The target is a PepSY domain-containing protein from Planctomycetota.

Target sequence: MKRIIATAAVCTIGLSTAWALKPHNHEGHDAEATKMKLSNAPTAVQTAIKSAAGSATVTDVEKETEDGFTLYEAAWKVGDVDHEVNVNEAGEVMETEMSVSGDAVPAAVQAAAMKHLLKGATAEFEKKMVVLYEIEAMVDGKEVELLVDPSGRVVELEADDDHEDDDDDDDDDGDKD

Starting minibinder: MIIIYPKELRILLYKLQYKNKKNNSSGEFPVKEKDKGKYIEKIFVYYDLEEDVFYLIKIYYPK

This is the structural model for those sequences.
Amino acid sequence: MKRIIATAAVCTIGLSTAWALKPHNHEGHDAEATKMKLSNAPTAVQTAIKSAAGSATVTDVEKETEDGFTLYEAAWKVGDVDHEVNVNEAGEVMETEMSVSGDAVPAAVQAAAMKHLLKGATAEFEKKMVVLYEIEAMVDGKEVELLVDPSGRVVELEADDDHEDDDDDDDDDGDKD
Amino acid sequence: MIIIYPKELRILLYKLQYKNKKNNSSGEFPVKEKDKGKYIEKIFVYYDLEEDVFYLIKIYYPK
């Protein structure tokens, strides 16, 4: 398991749970990405991207602001493989991506794609890692699970109001085992 | 350039990883967006438990 963060005692935060539920329009007009030189990015970003790229040279990045959070995206090639990394202003990795050939993906992935290829589609395959933290907190007296990215942005708030653990009857009927 | 995926896709990725820690899992995310001058119709997402990574399949139909 890549990341499971044990309980962090986060005081009640007035975070909006509606953030994850709001419809949002991302068609055509919210591309706020700005190309800029890596040398003009924050020092922590430069360090993180150079570290991720290794011996590859990265001279430009895409800066994007979403919901008041700023991300920097860099892309490079190693041979025929495309790589990407997204970092925040502190240089913490948010996501990594790399292209993969259809021959190098698991058989289940190939089979899923084949149905579409047979209909005349084309497919591109990517391998992706995403960094998220799970935090258990109390919000208004309820225990909730917060899913946050490295910038502290709440990705999903999952309330533990499944306190109706209604297993007192189902477990009594459990003759299976 | 690849646009950062919508928040809803990131939530799907996390749920596949977090909720199905015992088995590989998969889902689909319908998208009506232009990417690289092509029309994406859906993204198929597969979580590989052994590698602890996602495989994304961007399906492009000609139109």

Every structure and binding effect described here is a computer prediction, and none has been measured in a lab.

With M1R, the binder is predicted to hold the target much as before. The original methionine has no lasting contact, while the arginine rests against target K22. The binder also shifts, bringing its R10 against target V155. These additions bring no clear benefit, so the starting sequence remains the working design.

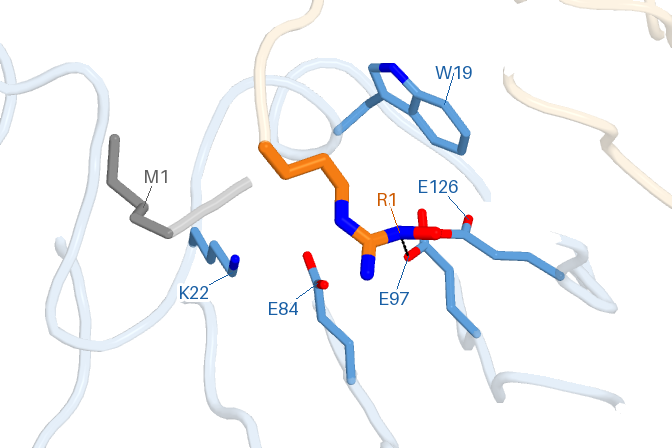
M1R near target W19, K22 and E126, with the old side chain in gray, the new one in orange and target residues in blue. The close-ups each come from a single predicted structure, whose polar contacts are dashed; only those that persist from model to model count as bonds in the text.

L13Y/Y55H probably impairs binding severely, according to the prediction. In the working design, binder L13 lies against target K128, and binder Y55 nestles among target V105, P106, V109 and K127. The mutant cannot be placed reliably on the target and is dropped. A smaller, more polar histidine may suit that greasy patch poorly, but either replacement could be responsible.

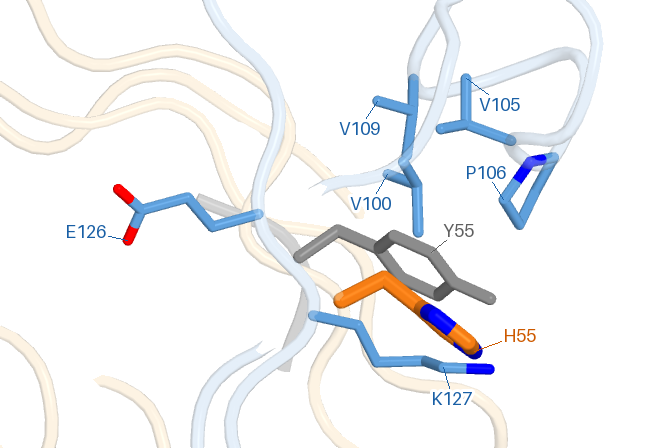
Y55H overlaid on the earlier pose, beside target V105, P106, V109 and K127.

When it comes to E33D, predicted binding stays where it was. This replacement in the binder's first strand keeps the negative charge and shortens the side chain. Neither version makes steady contact with the target, and E33 stays.

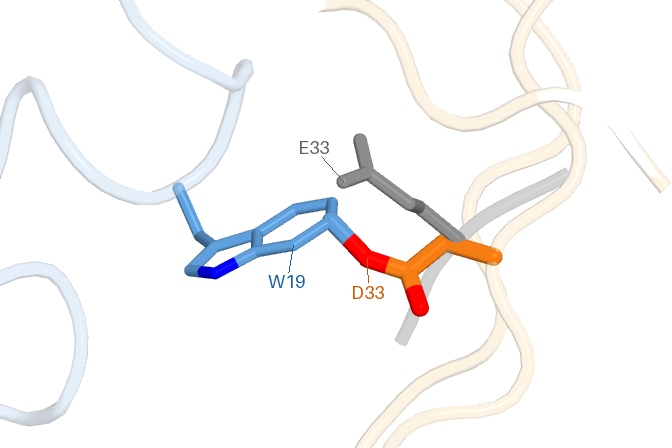
E33D in overlaid binders, with target W19.

The computed consequence of E8Q/Y61R is preserved binding. Binder position 8, in the helix, engages the target in neither form. In the third strand, Y61 hydrogen-bonds to target H116 and touches A121, and arginine gives up both. Neighboring binder P62 settles onto target G120 and A121, which may compensate. The pair is not kept.

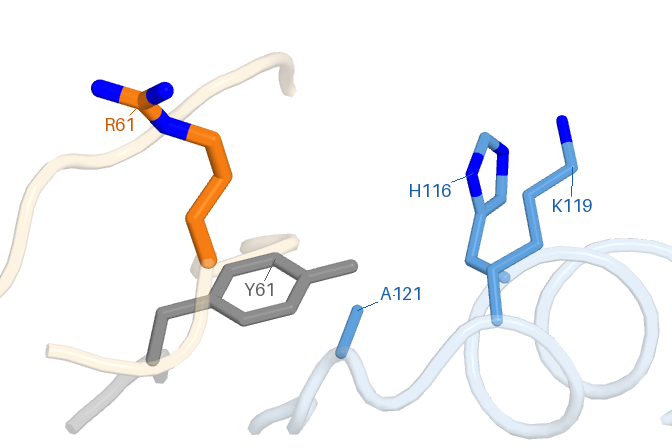
Y61R with target H116, K119 and A121.

Basically, I11T moves predicted binding nowhere. This helix isoleucine only grazes target E156, and the smaller, polar threonine has no regular partner. Binder Y14 gains contact with target V155, while binder E51 loses its salt bridge to target K127. The working design is unchanged.

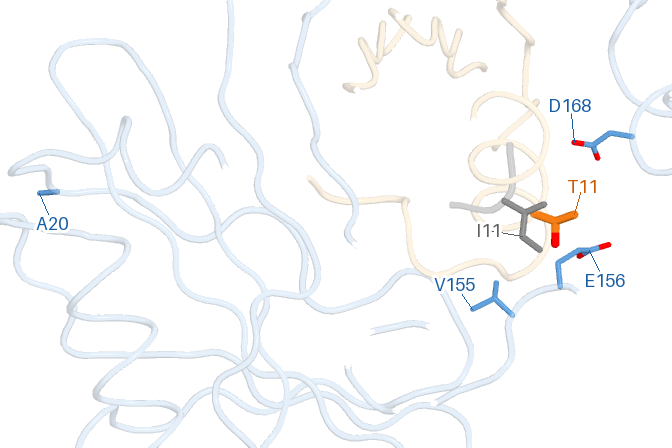
I11T near target V155 and E156.

E8Q/D52V is strongly unfavorable for modelled binding. Binder D52 ordinarily touches target K2, but the mutant has no dependable bound arrangement and is discarded. Since E8Q was tolerated alongside Y61R, suspicion falls on D52V, though it is not tested alone. Position 52 begins the third strand just after a loop, where a branched valine may fit the backbone less comfortably than aspartate.

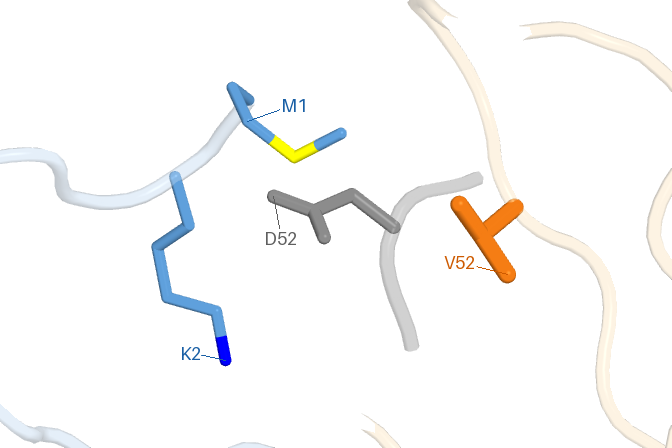
D52V overlaid on the earlier pose, with target M1 and K2.

With I11E, the binder is expected to bind about as avidly as before. Like threonine, glutamate finds no steady partner here. Nearby, binder Y14 trades target L147 for V130 and V155, and binder Q17 meets target L132. Position 11 looks tolerant of polarity and charge, but isoleucine stays.

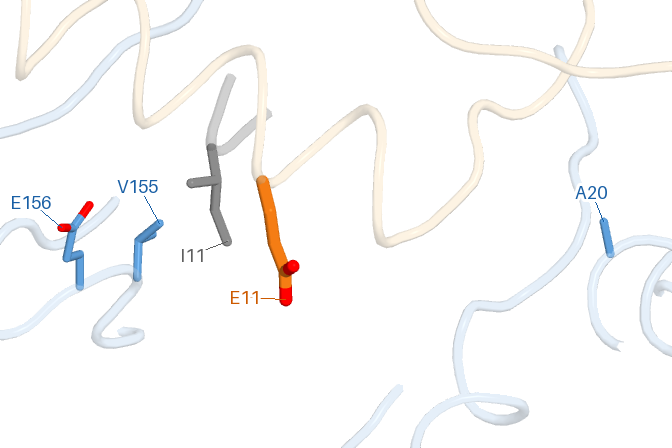
I11E with target A20, V155 and E156.

D52N probably makes no difference to computed binding. Asparagine gives up target K2 and just brushes M129, while binder K42 and Y55 lose touch with target H116 and V109, respectively. So neither the charge at 52 nor its original contact seems essential. Aspartate and asparagine both suit tight turns, which fits the backbone explanation for valine. D52 is retained.

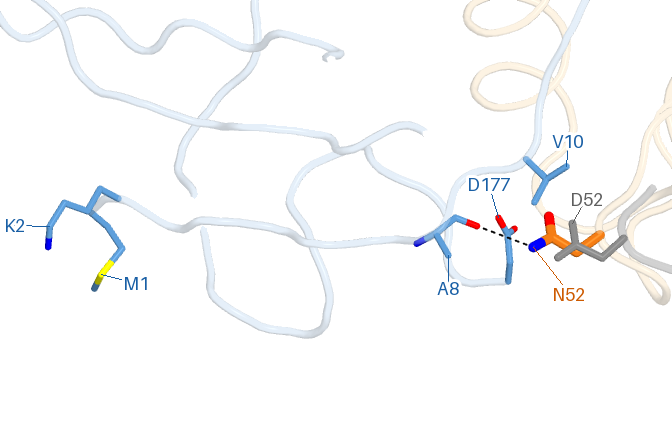
D52N with target M1, K2, A8 and V10.

Now, when it comes to I4K/K21R, predicted binding gets better. In the binder's opening loop, an isoleucine with no stable contact becomes a lysine that forms a salt bridge with target E73. In the helix, a lysine that skims target M1 becomes an arginine paired with target E134. Matching these acidic residues plausibly outweighs losing the bridge from binder E51 to target K127, although the credit cannot be divided here. Both replacements enter the working design.

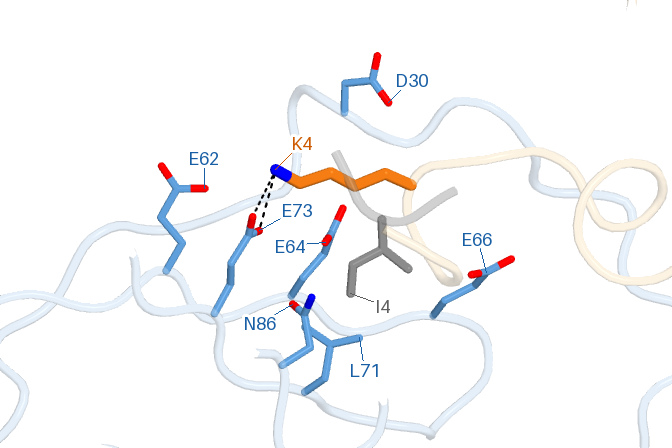
I4K among target E62, E64, E66, L71 and E73.

The expected consequence of I3F is unchanged binding. Neither hydrophobic side chain finds a lasting place on the target from this loop position. Binder K4 picks up target W19, and binder Q17 hydrogen-bonds to the backbone of target V130, but with no overall gain the replacement is left behind.

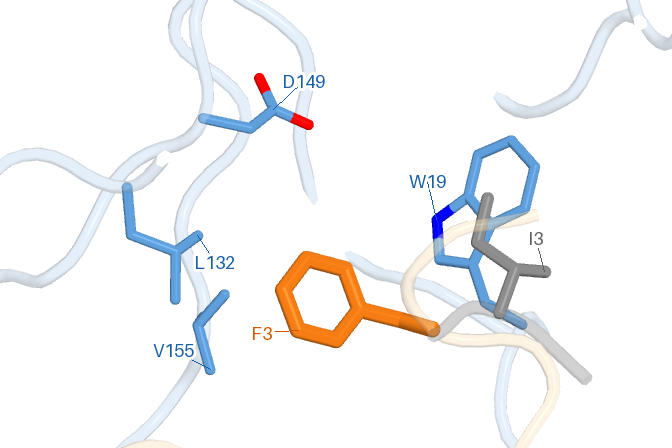
I3F in overlaid binders, with target W19, L132, D149 and V155.

E8Y basically pushes predicted binding neither up nor down. The tyrosine is as unengaged as the glutamate. Binder E28 and Y61 gain contacts with target H116, while binder R21 loses its salt bridge to target E134. These changes may cancel out, and E8 stays.

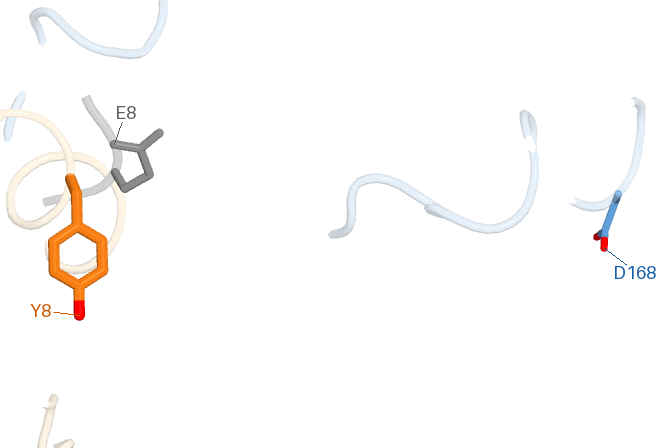
E8Y with target D168.

K4I/E8N is unfavorable for binding in the prediction. Restoring isoleucine at binder position 4 removes the salt bridge to target E73, whereas position 8 has no steady contact before or after. That points toward the lysine as useful, though this mutant alone cannot separate the two replacements. Neither is adopted.

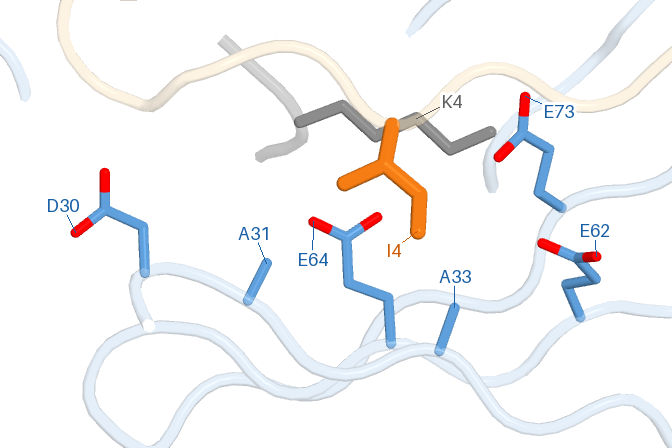
K4I near target D30, E62, E64 and E73.

With Y55R, the binder is predicted to bind far less avidly. The tyrosine covers target V105, P106, V109 and K127, and with arginine no convincing complex emerges. This time the loss traces to a single replacement. A flexible, positive side chain is presumably a poor substitute for an aromatic ring on a hydrophobic patch bordered by lysine. It also makes histidine a plausible culprit in L13Y/Y55H. Y55 stays.

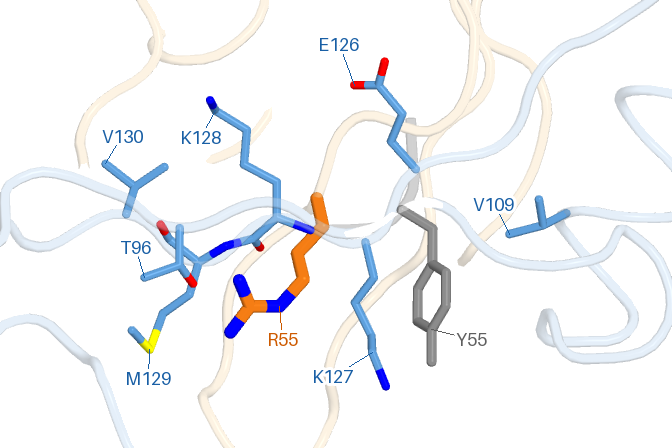
Y55R overlaid on the earlier pose, with target V109, E126, K127 and K128.

F44Y probably leaves modelled binding as it is. Phenylalanine in the binder's second strand sits against target A112, while tyrosine leans on target H116 and hydrogen-bonds to it. Binder L13 and Y61 also gain contact with target K128 and H116, respectively. A new hydrogen bond need not help, since its partners must give up bonds to water. F44 is retained.

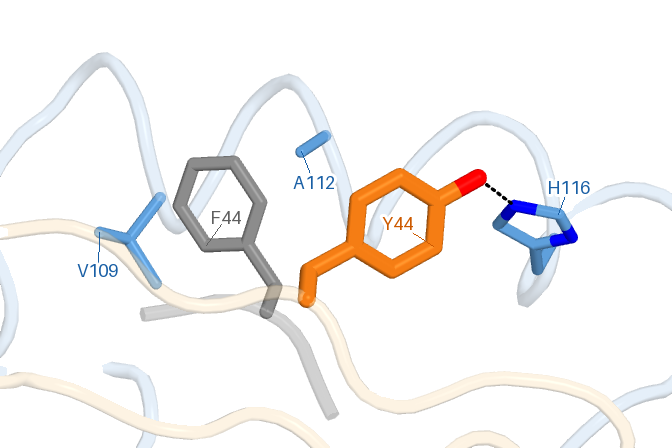
F44Y beside target V109, A112 and H116.

As for E8N alone, predicted binding holds steady. Position 8 still has no partner, although binder Y5 gains a hydrogen bond to target E126 and the helix contacts rearrange. The mutant is not kept, but it clarifies K4I/E8N: because asparagine is harmless by itself, losing K4 is the likely cause of that decline.

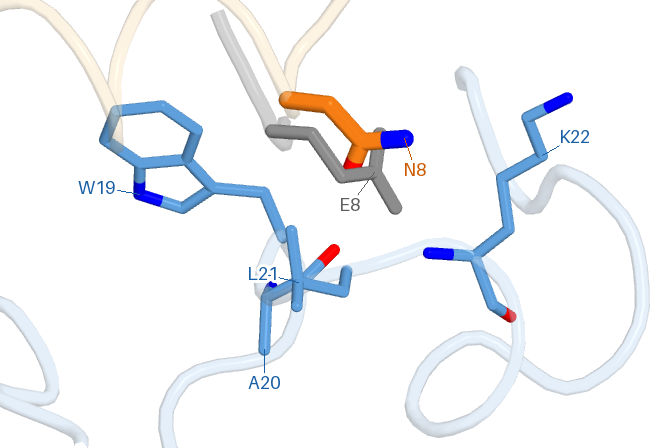
E8N in overlaid binders, with target W19, A20, L21 and K22.

The predicted consequence of Y5N is strengthened binding. Neither residue at this loop position holds on to the target, so direct contacts do not explain it. As the binder shifts, its K7 meets target E66 and forms a salt bridge with D67, its R10 pairs with target E95, and its Y14 leaves target L147. Perhaps the altered loop lets the helix's positive residues reach those acids more easily. Y5N joins the working design.

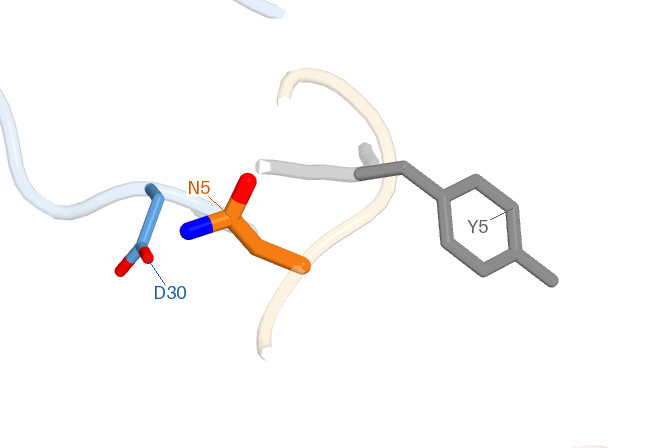
Y5N with target D30.

Basically, E28M pushes computed binding upward. Glutamate in the binder's first strand hydrogen-bonds to target H116, whereas methionine lies across A108, V109 and A112 on the target helix. A flexible, nonpolar side chain seems a better match for these small hydrophobic residues. Elsewhere, binder Y18, F44 and V53 gain contacts, while salt bridges to target E145 and E124 disappear, as does the contact between binder F44 and target V109. E28M is carried forward.

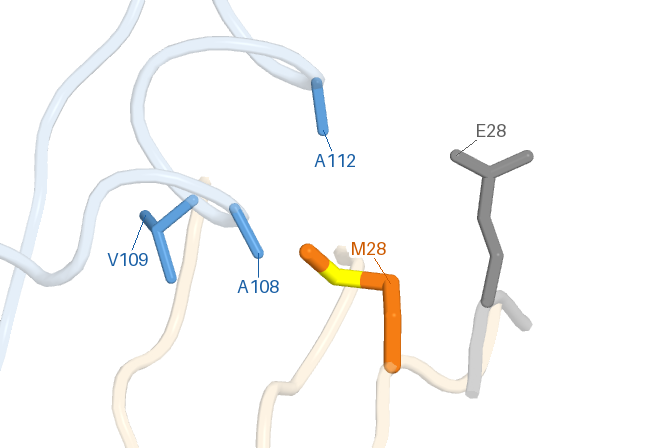
E28M in overlaid binders, with target A108, V109 and A112.

D48L/Y61N is favorable for predicted binding. In the binder's second strand, an unengaged aspartate becomes a leucine resting on target P106. At binder position 61, tyrosine's contacts with target H116 and A121 give way to an asparagine that hydrogen-bonds to the backbone of H116 and L118 and fits against L118. Binder K15 and I59 also reach target L157 and L117, respectively. Wider hydrophobic coverage and the backbone bonds could each contribute, and both replacements are kept.

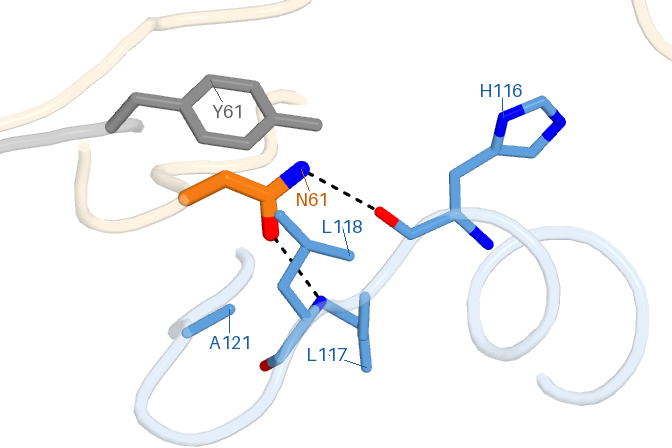
Y61N in overlaid binders, with target H116, L117, L118 and A121.

With Y14P/Y18R, the binder is expected to bind much more weakly. Binder Y14 spreads over target V130, V131, L132, D149 and V155 and hydrogen-bonds to the V131 backbone. Proline keeps only L132 and may distort the helix too. Binder Y18 lies on target E134, L147 and L157, while arginine instead forms salt bridges with E156 and E158. Binder K7 and L13 lose contacts as well. The new charge pairs apparently cannot make up for all this, though the blame cannot be assigned to one replacement. The mutant is rejected.

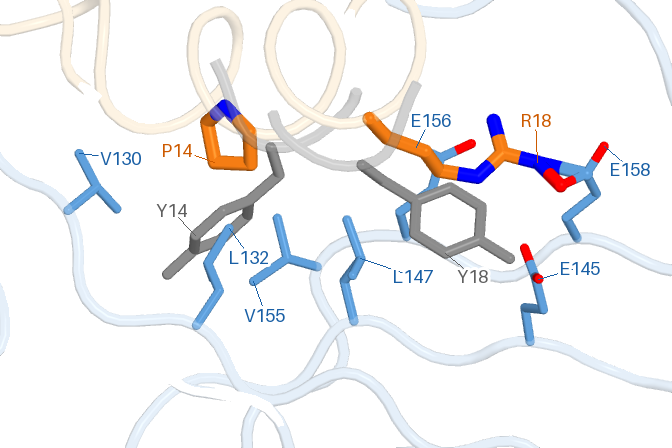
Y14P/Y18R with target V130, L132, L147, V155, E156 and E158.

The best design overall carries I4K/Y5N/K21R/E28M/D48L/Y61N. It is predicted to bind far better than the starting sequence, with a confidently modelled interface.

Final sequence: MIIKNPKELRILLYKLQYKNRKNNSSGMFPVKEKDKGKYIEKIFVYYLLEEDVFYLIKIYNPK

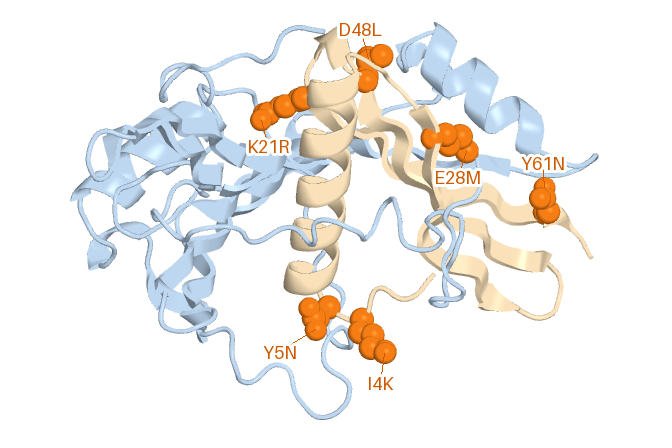
The final complex, with the target in pale blue, the binder in pale orange and side chains that differ from the start as orange spheres.

So what does this target want from a binder? The predictions favor a strand that pairs with the target's own, with binder F54, L56, K58 and Y60 making backbone hydrogen bonds to target K128, E126, E124 and T122. Beside that pairing, they favor hydrophobic cover over the target's loop and helix from V105 to L117. Binder Y55 is the best-supported anchor there, joined by M28, F44, Y46, L48, I57 and I59. At the strand's end, a short polar residue such as N61 can reach the target backbone.

On the binder helix, the predictions favor aromatic residues at 14 and 18, facing target V130, L132, L147, V155 and L157, with positive K7 and R10 meeting target E66, D67 and E95. In the binder's opening loop they prefer lysine to isoleucine at 4 and asparagine to tyrosine at 5, although neither has a steady contact in the final complex. Binder R21 also ends up without its salt bridge, bonding instead to the backbone of target L132, so individual charge pairs deserve limited trust.

The replacements tried at binder positions 1, 3, 8, 11 and 33 offer little predicted benefit. The predictions argue against arginine at 55 and, less directly because they come from paired replacements, against histidine at 55, valine at 52, and trading the helix tyrosines for proline and arginine.